The target was a YgiT-type zinc finger protein from Paenibacillus.

Target sequence: MSYSVATIGKDSEGLMRKSRAKCECGSSAELQYKAKLGRFGIHKVTVFNVPVYSCNGCGNSFMNGSDAKKFAKRIEDAVKSNLIEINFD

Starting nanobody (numbered sequentially along the chain): QVQLVESGGGLVQSGDSLRLSCTASGRTSGLHAMGWYRQAPGKRRELVADIRINGIAEYADSVKGRFTISRDNTKDTVYLQMNSLKPEDTAVYYCNAPAPYGASEYWGKGTQVTVSS

Folding the sequences together gives this model.
């Protein structure tokens, strides 16, 4: 079994995600893949394996722009299909 | 963009009441929900209550009937009225606000609530 590991950790535009990002608080945020609660209107959807930057300083979390757009679309599609649990990919 | 500041924590006795407040500042127009989580020593952070901009609130089972969350949209402030406090409610209470869809989450620094017997 052979895979190219170059596709692991890529965003929807094919770019490698950096392992760290700068938070607006000034501290470093670390890339983690974790479950997050997606929200759309009254609906909540658990999304697994979400690439999230978690700040070591203030505790806030954020996603890069392309991942955030995909997250929003995945949640909207899940709500339309009456799904309450999905994978990010 | 968004900063959350909690206030109202303190040391109280079992059976007492306490009111927490959290004010959001910055780019708050996209905040459709705000709420409270708590974390006791050695435990995971858990949801206590949240409230949507339309006023619909949810509560953890352990606080139903004792805690009330409310929201003043004109001040971007949420309140947690905590009645009939128990030692088990001792924790750091954190204000939380998810951005639209929940892609970003904002957290306050927390306020300590300690309930003695």
């Amino acid at each position: 079994m052979s895979y190219s590991v170059a596709t692991i950790g890529k965003d929807s535009e094919g770019l490698m995600r950096k392992s760290r990002a700068k938070c607006e608080c000034g501290s470093s945020a670390e890339l983690q893949y974790k479950a997050k609660l997606g929200r759309f209107g009254i609906h909540k959807v658990t999304v697994f394996n979400v690439p999230v930057y978690s700040c070591n300083g203030c505790g806030n979390s954020f996603m890069n722009g392309s991942d955030a757009k995909k997250f929003a679309k995945r949640i909207e599609d899940a709500v339309k299909s009456n799904l309450i649990e999905i994978n990010f990919d | 963009q968004v900063q959350l500041v909690e206030s109202g924590g303190g040391l109280v006795q079992s059976g007492d009441s306490l009111r927490l407040s959290c004010t959001a500042s910055g780019r708050t127009s996209g905040l459709h929900a705000m709420g409270w989580y708590r974390q006791a020593p050695g435990k995971r952070r858990e949801l206590v209550a949240d409230i949507r901009i339309n006023g619909i609130a949810e509560y953890a089972d352990s606080v139903k009937g004792r805690f009330t969350i409310s929201r003043d949209n004109t001040k971007d402030t949420v309140y947690l009225q905590m009645n009939s406090l128990k030692p088990e409610d001792t924790a750091v209470y954190y204000c939380n606000a998810p951005a639209p869809y929940g892609a970003s989450e904002y957290w306050g620094k927390g306020t300590q609530v300690t309930v003695s017997s």

All structures and effects on binding described here were computed, and none was measured.

## Step 1: Y101E

As a result of Y101E, in the binder's CDR3, much of the predicted affinity toward the target was lost. Y101 had rested against target F40 and the helical residues F71, A72, I75 and E76. It also hydrogen-bonded to E76 and paired its backbone with that of target R39. The glutamate variant could not be placed reliably on the target. A charged carboxylate is probably a poor substitute for an aromatic ring on this largely nonpolar patch, particularly beside the acidic E76. The starting design remained the incumbent, meaning the best design so far.

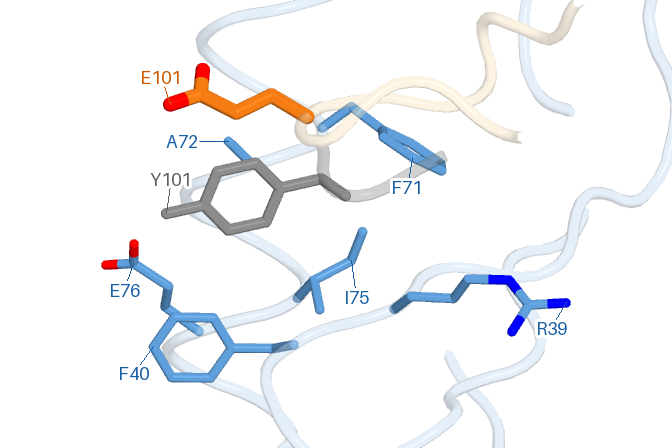
Y101E is overlaid on the earlier pose near target R39, F40, F71, A72, I75 and E76, with the old side chain gray, the new one orange and target residues blue. Dashes in these pictures mark polar contacts in a single prediction; only those that persist from model to model count as bonds in the text.

## Step 2: P98E

The predicted effect of P98E, also in CDR3, was stronger binding. The proline had simply lain against target R39, whereas the glutamate formed a salt bridge with it. Pairing that positive charge plausibly outweighed two losses elsewhere: the backbone hydrogen bond from binder Q1 to target E24, and the salt bridge from binder D50 to target K44. P98E was carried forward.

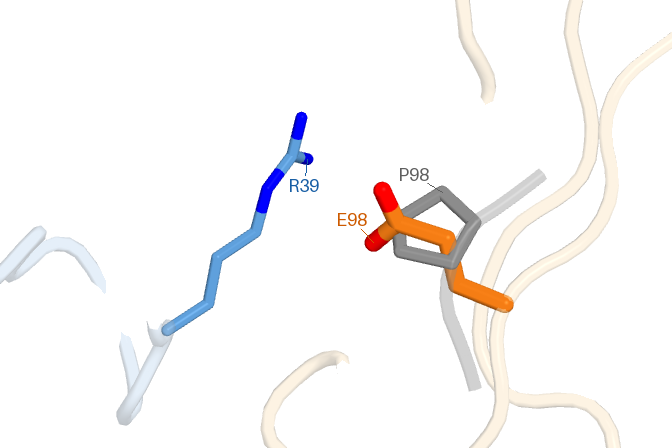
P98E is shown with target R39.

## Step 3: G102L

Following G102L, the complex with the target was predicted to be far less stable. This CDR3 glycine had made a backbone hydrogen bond to target K36, and with leucine no dependable binding arrangement emerged. Glycine fits tight spaces and adopts backbone angles that other residues disfavor, so the leucine may have crowded the interface or distorted the loop. The incumbent was retained.

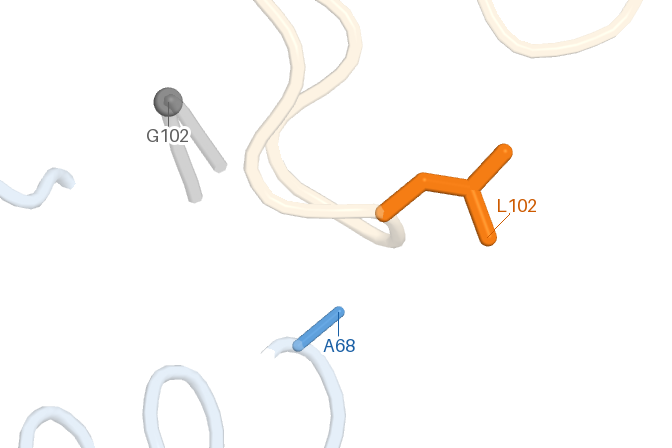
G102L is overlaid on the earlier pose beside target A68.

## Step 4: A57T

The CDR2 replacement A57T was flagged by the predictions as probably tighter-binding than the incumbent. Neither alanine nor threonine made a consistent contact with the target, so the contacts did not explain the gain. An indirect effect on the neighboring binder residue E58, which paired with target K44, was conceivable but not demonstrated. A57T joined P98E in the incumbent.

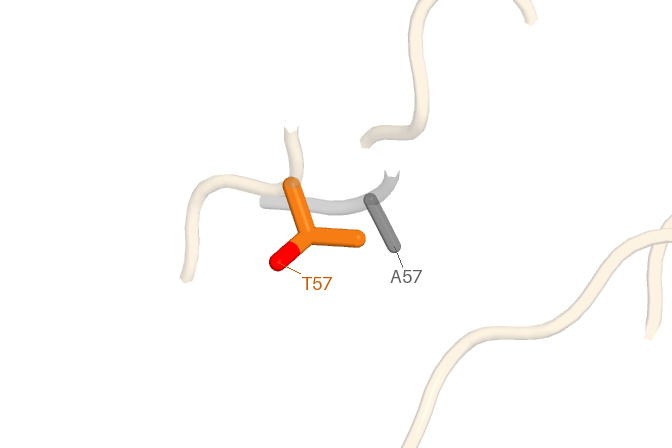
A57T is shown with no target residue close enough to be drawn.

## Step 5: Y101E

Within the binder, now carrying P98E and A57T, the Y101E change greatly decreased predicted affinity for the target. The tyrosine had still occupied the patch around target F40, F71 and I75, and without it the binder's position was again uncertain. The earlier gains evidently did not compensate for exchanging the ring for a charge. The incumbent kept Y101.

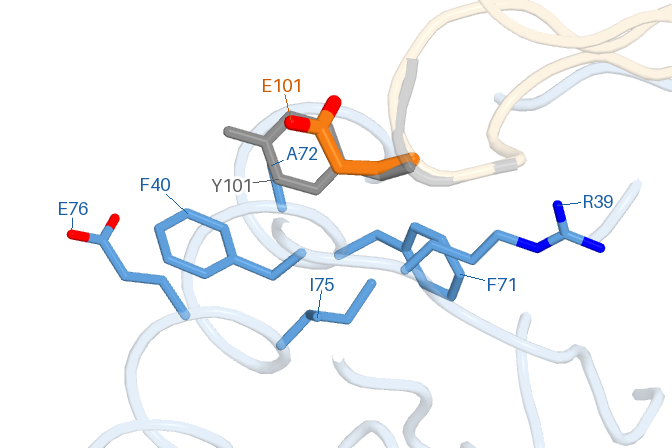
Y101E is shown with target R39, F40, F71, A72, I75 and E76.

## Step 6: R52K and E98D

As a result of R52K in CDR2 and E98D in CDR3, predicted affinity fell sharply. Binder R52 had sat close to the like charge of target R39, while K52 had no persistent target contact. D98 preserved the salt bridge that E98 had made with R39. However, the bridges from binder D50 to target R39 and from binder E58 to target K44 both disappeared.

Although each replacement conserved charge, the altered side-chain lengths and shapes may have disturbed the wider network of ion pairs. The loss could not be assigned to either one, and both were discarded.

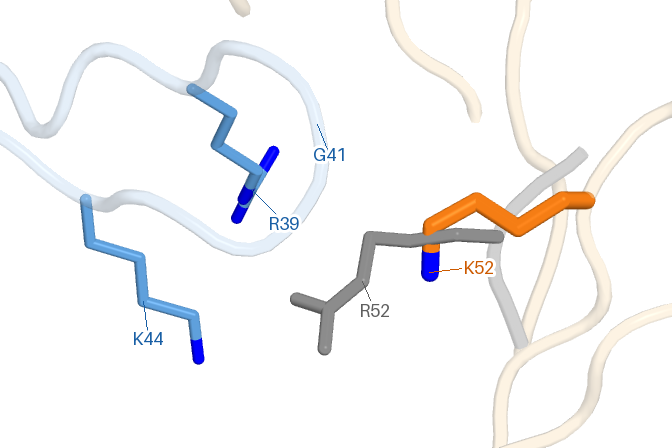
R52K is shown with target R39, G41 and K44.

## Step 7: Y101S and Y106D

The expected effect of Y101S together with Y106D was much weaker binding. In the incumbent's CDR3, Y101 covered the target's nonpolar patch and Y106 leaned on target N60. The variant had no well-defined position on the target. Serine is too small to cover the same surface, and aspartate trades a broad ring for a short, charged group, so either could have contributed. Both tyrosines were kept.

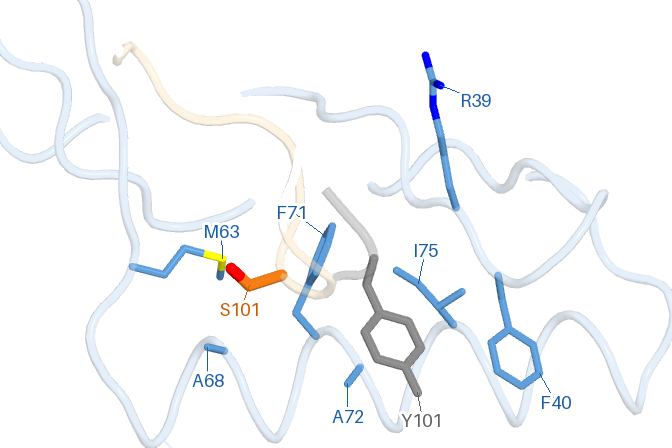
Y101S is overlaid on the earlier pose near target R39, F40, M63, A68, F71, A72 and I75.

## Step 8: N54G and Y101R

Following N54G and Y101R, the modelled complex was much less stable, and its geometry was uncertain. Binder N54, in CDR2, had only grazed target G41, whereas Y101 had been extensively engaged. Arginine is large and could in principle pair with target E76, but it lacks an aromatic ring and brings a charge to a mostly hydrophobic site. Given the Y101E results, Y101R was the likelier cause, although a contribution from N54G was not excluded. The incumbent was unchanged.

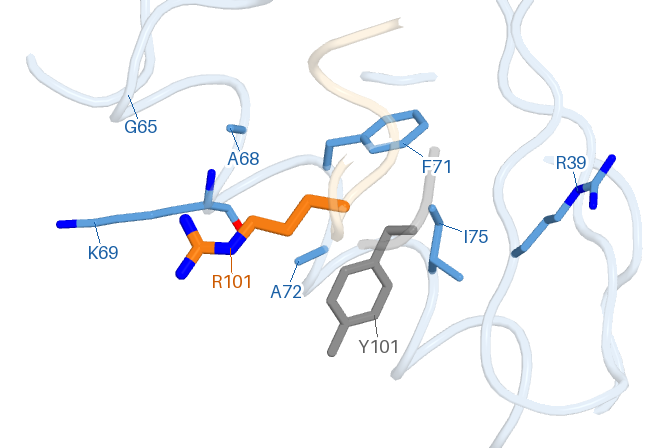
Y101R is overlaid on the earlier pose near target R39, A68, K69, F71, A72 and I75.

## Step 9: D50N and G102Y

The combination of D50N and G102Y was flagged in the modelling as probably far looser-binding than the incumbent. Binder D50, in CDR2, had formed a salt bridge with target R39, and G102 had hydrogen-bonded through its backbone to target K36. The variant could not be docked with any certainty. Asparagine removes the charge needed for the bridge, while tyrosine puts bulk where leucine had already been poorly tolerated. Both explanations were plausible, and neither replacement was adopted.

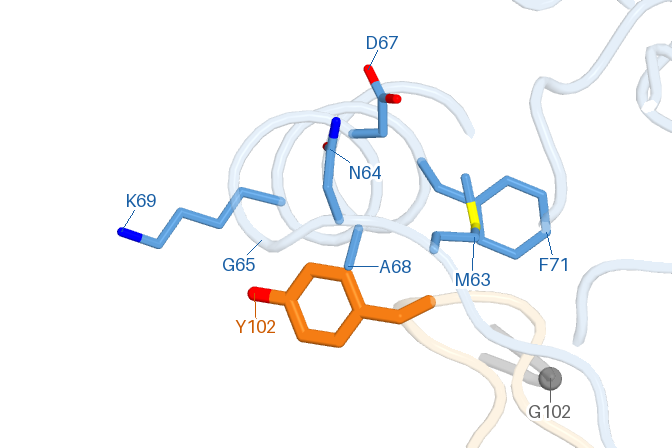
G102Y is overlaid on the earlier pose near target M63, N64, G65, D67, A68, K69 and F71.

## Step 10: A103L and Y106H

Within the binder's CDR3, A103L and Y106H together greatly decreased predicted affinity. A103 had touched target F71 and Y106 had rested on target N60, but the variant's contacts could not be established reliably. Leucine might have fitted poorly beside F71, or the smaller, more polar histidine might have supported the loop less well. The step did not separate these possibilities, and the incumbent stood.

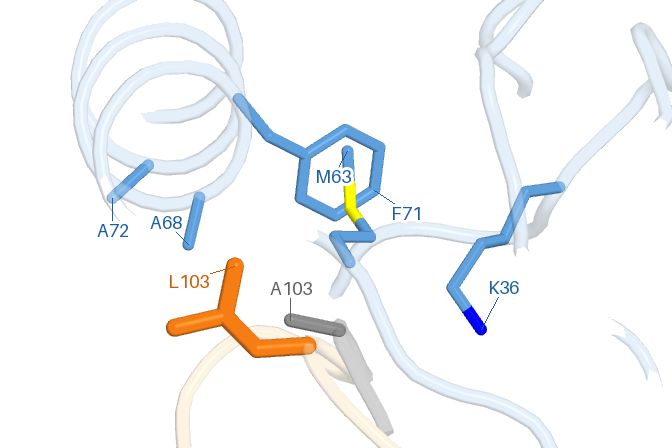
A103L is shown with target K36, M63, A68, F71 and A72.

## Step 11: A33N and E58D

As a result of A33N in CDR1 and E58D in CDR2, predicted affinity toward the target was gained. A33 had made no lasting target contact, whereas N33 lay against target R39. The shorter D58 maintained the salt bridge to target K44. Binder E98 also settled against R39, adding close contact to its existing ion pair.

A snugger enclosure of R39 was a reasonable explanation, though the individual contributions of the replacements were not resolved. Both were carried forward.

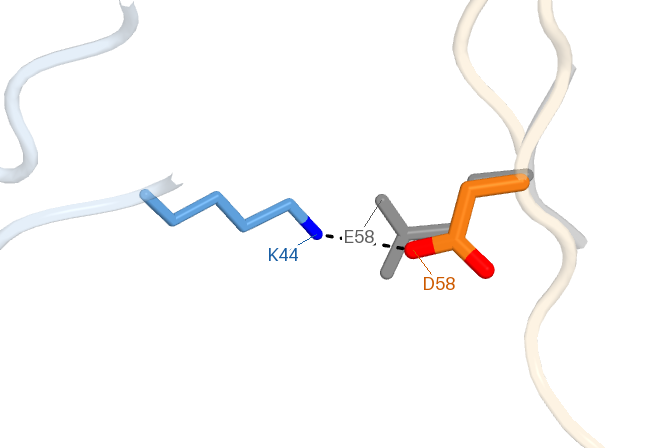
E58D is shown with target K44.

## Step 12: R52N and A103I

The predicted effect of R52N with A103I was stronger binding. Binder R52 had by then been hydrogen-bonding to the backbone of target G41, which N52 only brushed. I103 kept the alanine's contact with target F71 and extended it to A68, while binder S104 lost contact with target F62.

Isoleucine may have covered more of the helix's nonpolar face, and asparagine removed a positive charge from a basic neighborhood. Neither was tested alone. The contrast with step 10 did not establish a preference for isoleucine over leucine, because the accompanying replacements and the incumbent differed. R52N and A103I both entered the incumbent.

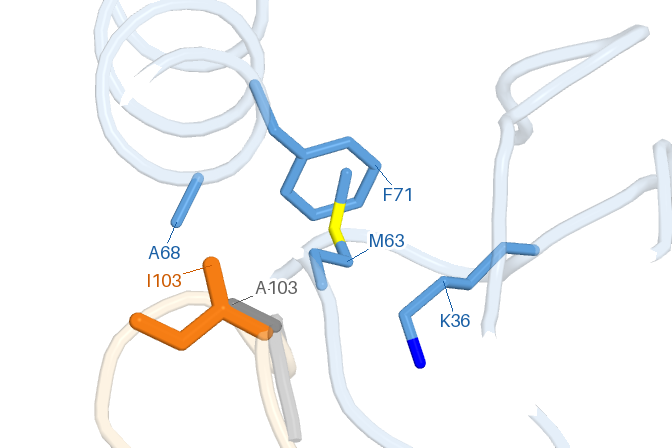
A103I is shown with target K36, M63, A68 and F71.

## Step 13: Y101E

Following Y101E in this updated incumbent, the complex was predicted to be far less stable. This time the contacts could be examined: E101 only skimmed target A68, F71 and A72, and the tyrosine's hydrogen bonds and close fit were gone. Binder G102 lost its hydrogen bond to target K36, I103 left target F71, and E98 lost its close packing against target R39.

Binder Y37 gained a hydrogen bond to R39, and binder L47 and D50 engaged target K44, but these contacts did not compensate. The pattern suggested that Y101 helped seat the surrounding loop as well as filling its own site. The replacement was rejected.

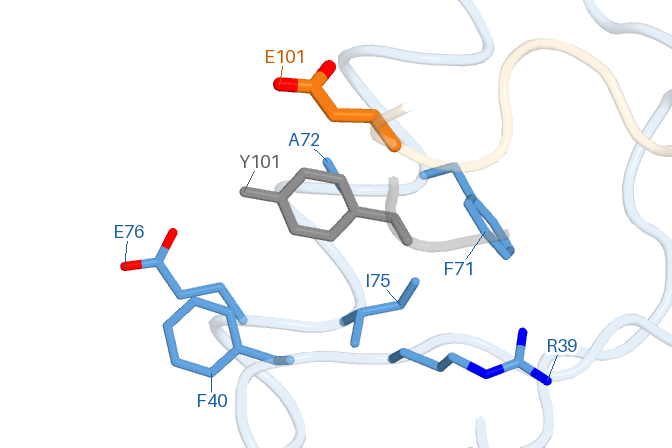
Y101E is shown with target R39, F40, F71, A72, I75 and E76.

## Step 14: I56E

The CDR2 replacement I56E was flagged as probably indistinguishable from the incumbent in predicted binding. I56 had made only marginal contact with target I42. E56 lay more fully against it, and binder D50 gained a salt bridge to target K44. These additions brought no evident benefit, perhaps because placing a carboxylate beside a nonpolar side chain offset them. I56 was retained.

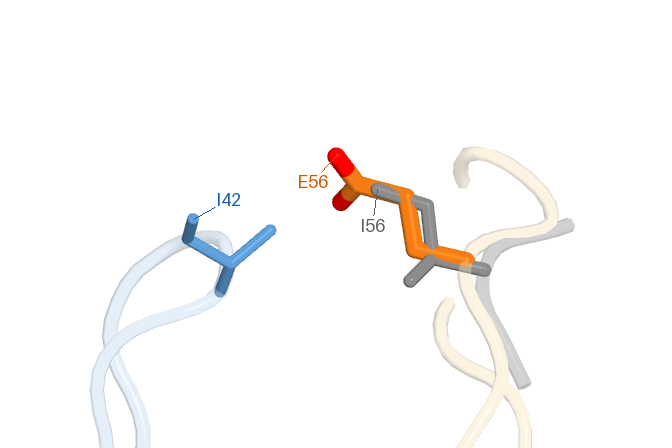
I56E is shown with target I42.

## Step 15: G30I

Within the binder, the G30I change in CDR1 did not appreciably alter predicted affinity. Neither residue held a contact with the target. Unlike G102, this glycine lay outside the interface, which probably left room for a larger side chain. With nothing gained, the incumbent kept G30.

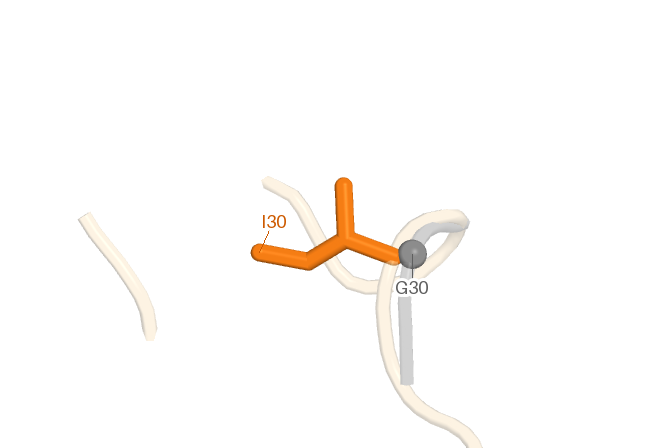
G30I is shown with no target residue close enough to be drawn.

## Step 16: S29F

As a result of S29F, also in CDR1, a large part of the predicted affinity was lost. Neither serine nor phenylalanine contacted the target consistently. Elsewhere, binder N33 lost its contact with target R39, while binder D50 gained a salt bridge to target K44 and binder I56 moved against target I42. The bulky ring may have shifted CDR1, but the contacts did not readily explain so large a loss. S29 was retained.

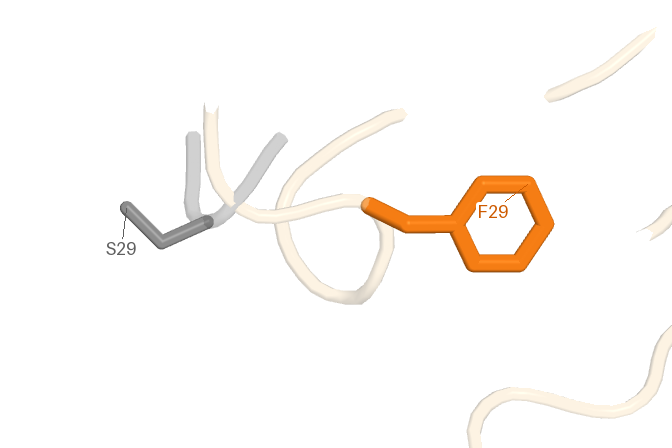
S29F is shown with the old binder overlaid on the new pose and no target residue close enough to be drawn.

## Final design and target preferences

The best design was the incumbent from step 12, carrying A33N, R52N, A57T, E58D, P98E and A103I. It was predicted to bind far better than the starting nanobody, with a confidently modelled interface.

Final sequence: QVQLVESGGGLVQSGDSLRLSCTASGRTSGLHNMGWYRQAPGKRRELVADININGITDYADSVKGRFTISRDNTKDTVYLQMNSLKPEDTAVYYCNAEAPYGISEYWGKGTQVTVSS

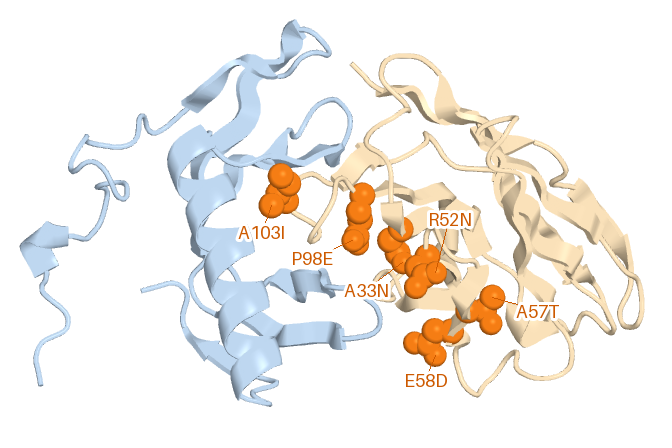
The whole final complex is shown with the target pale blue, the binder pale orange and the side chains that differ from the start as orange spheres.

The predictions favored an interface built around CDR3, with tyrosine at binder position 101 against target F40, F71, A72, I75 and E76. They favored glycine beside it at 102, and the best design had a nonpolar isoleucine at 103 against target A68 and F71. Binder E105, Y106 and W107 continued the interface along target K36, N60 and S61, and binder Q1 met target E24. Of these binder residues, only Y106 was varied, and never alone.

The target's basic residues were best matched by acidic partners: binder D50 and E98 at R39, supported by N33, and an acid at binder position 58 for K44. Binder T57 was also favored, for no clear structural reason.

The predictions argued against charged or small residues at 101, bulk at 102, and phenylalanine at 29, with the evidence for serine and arginine at 101 coming only from paired replacements. They also gave reason to avoid assuming that charge-conserving replacements are harmless or that added contacts necessarily improve predicted binding.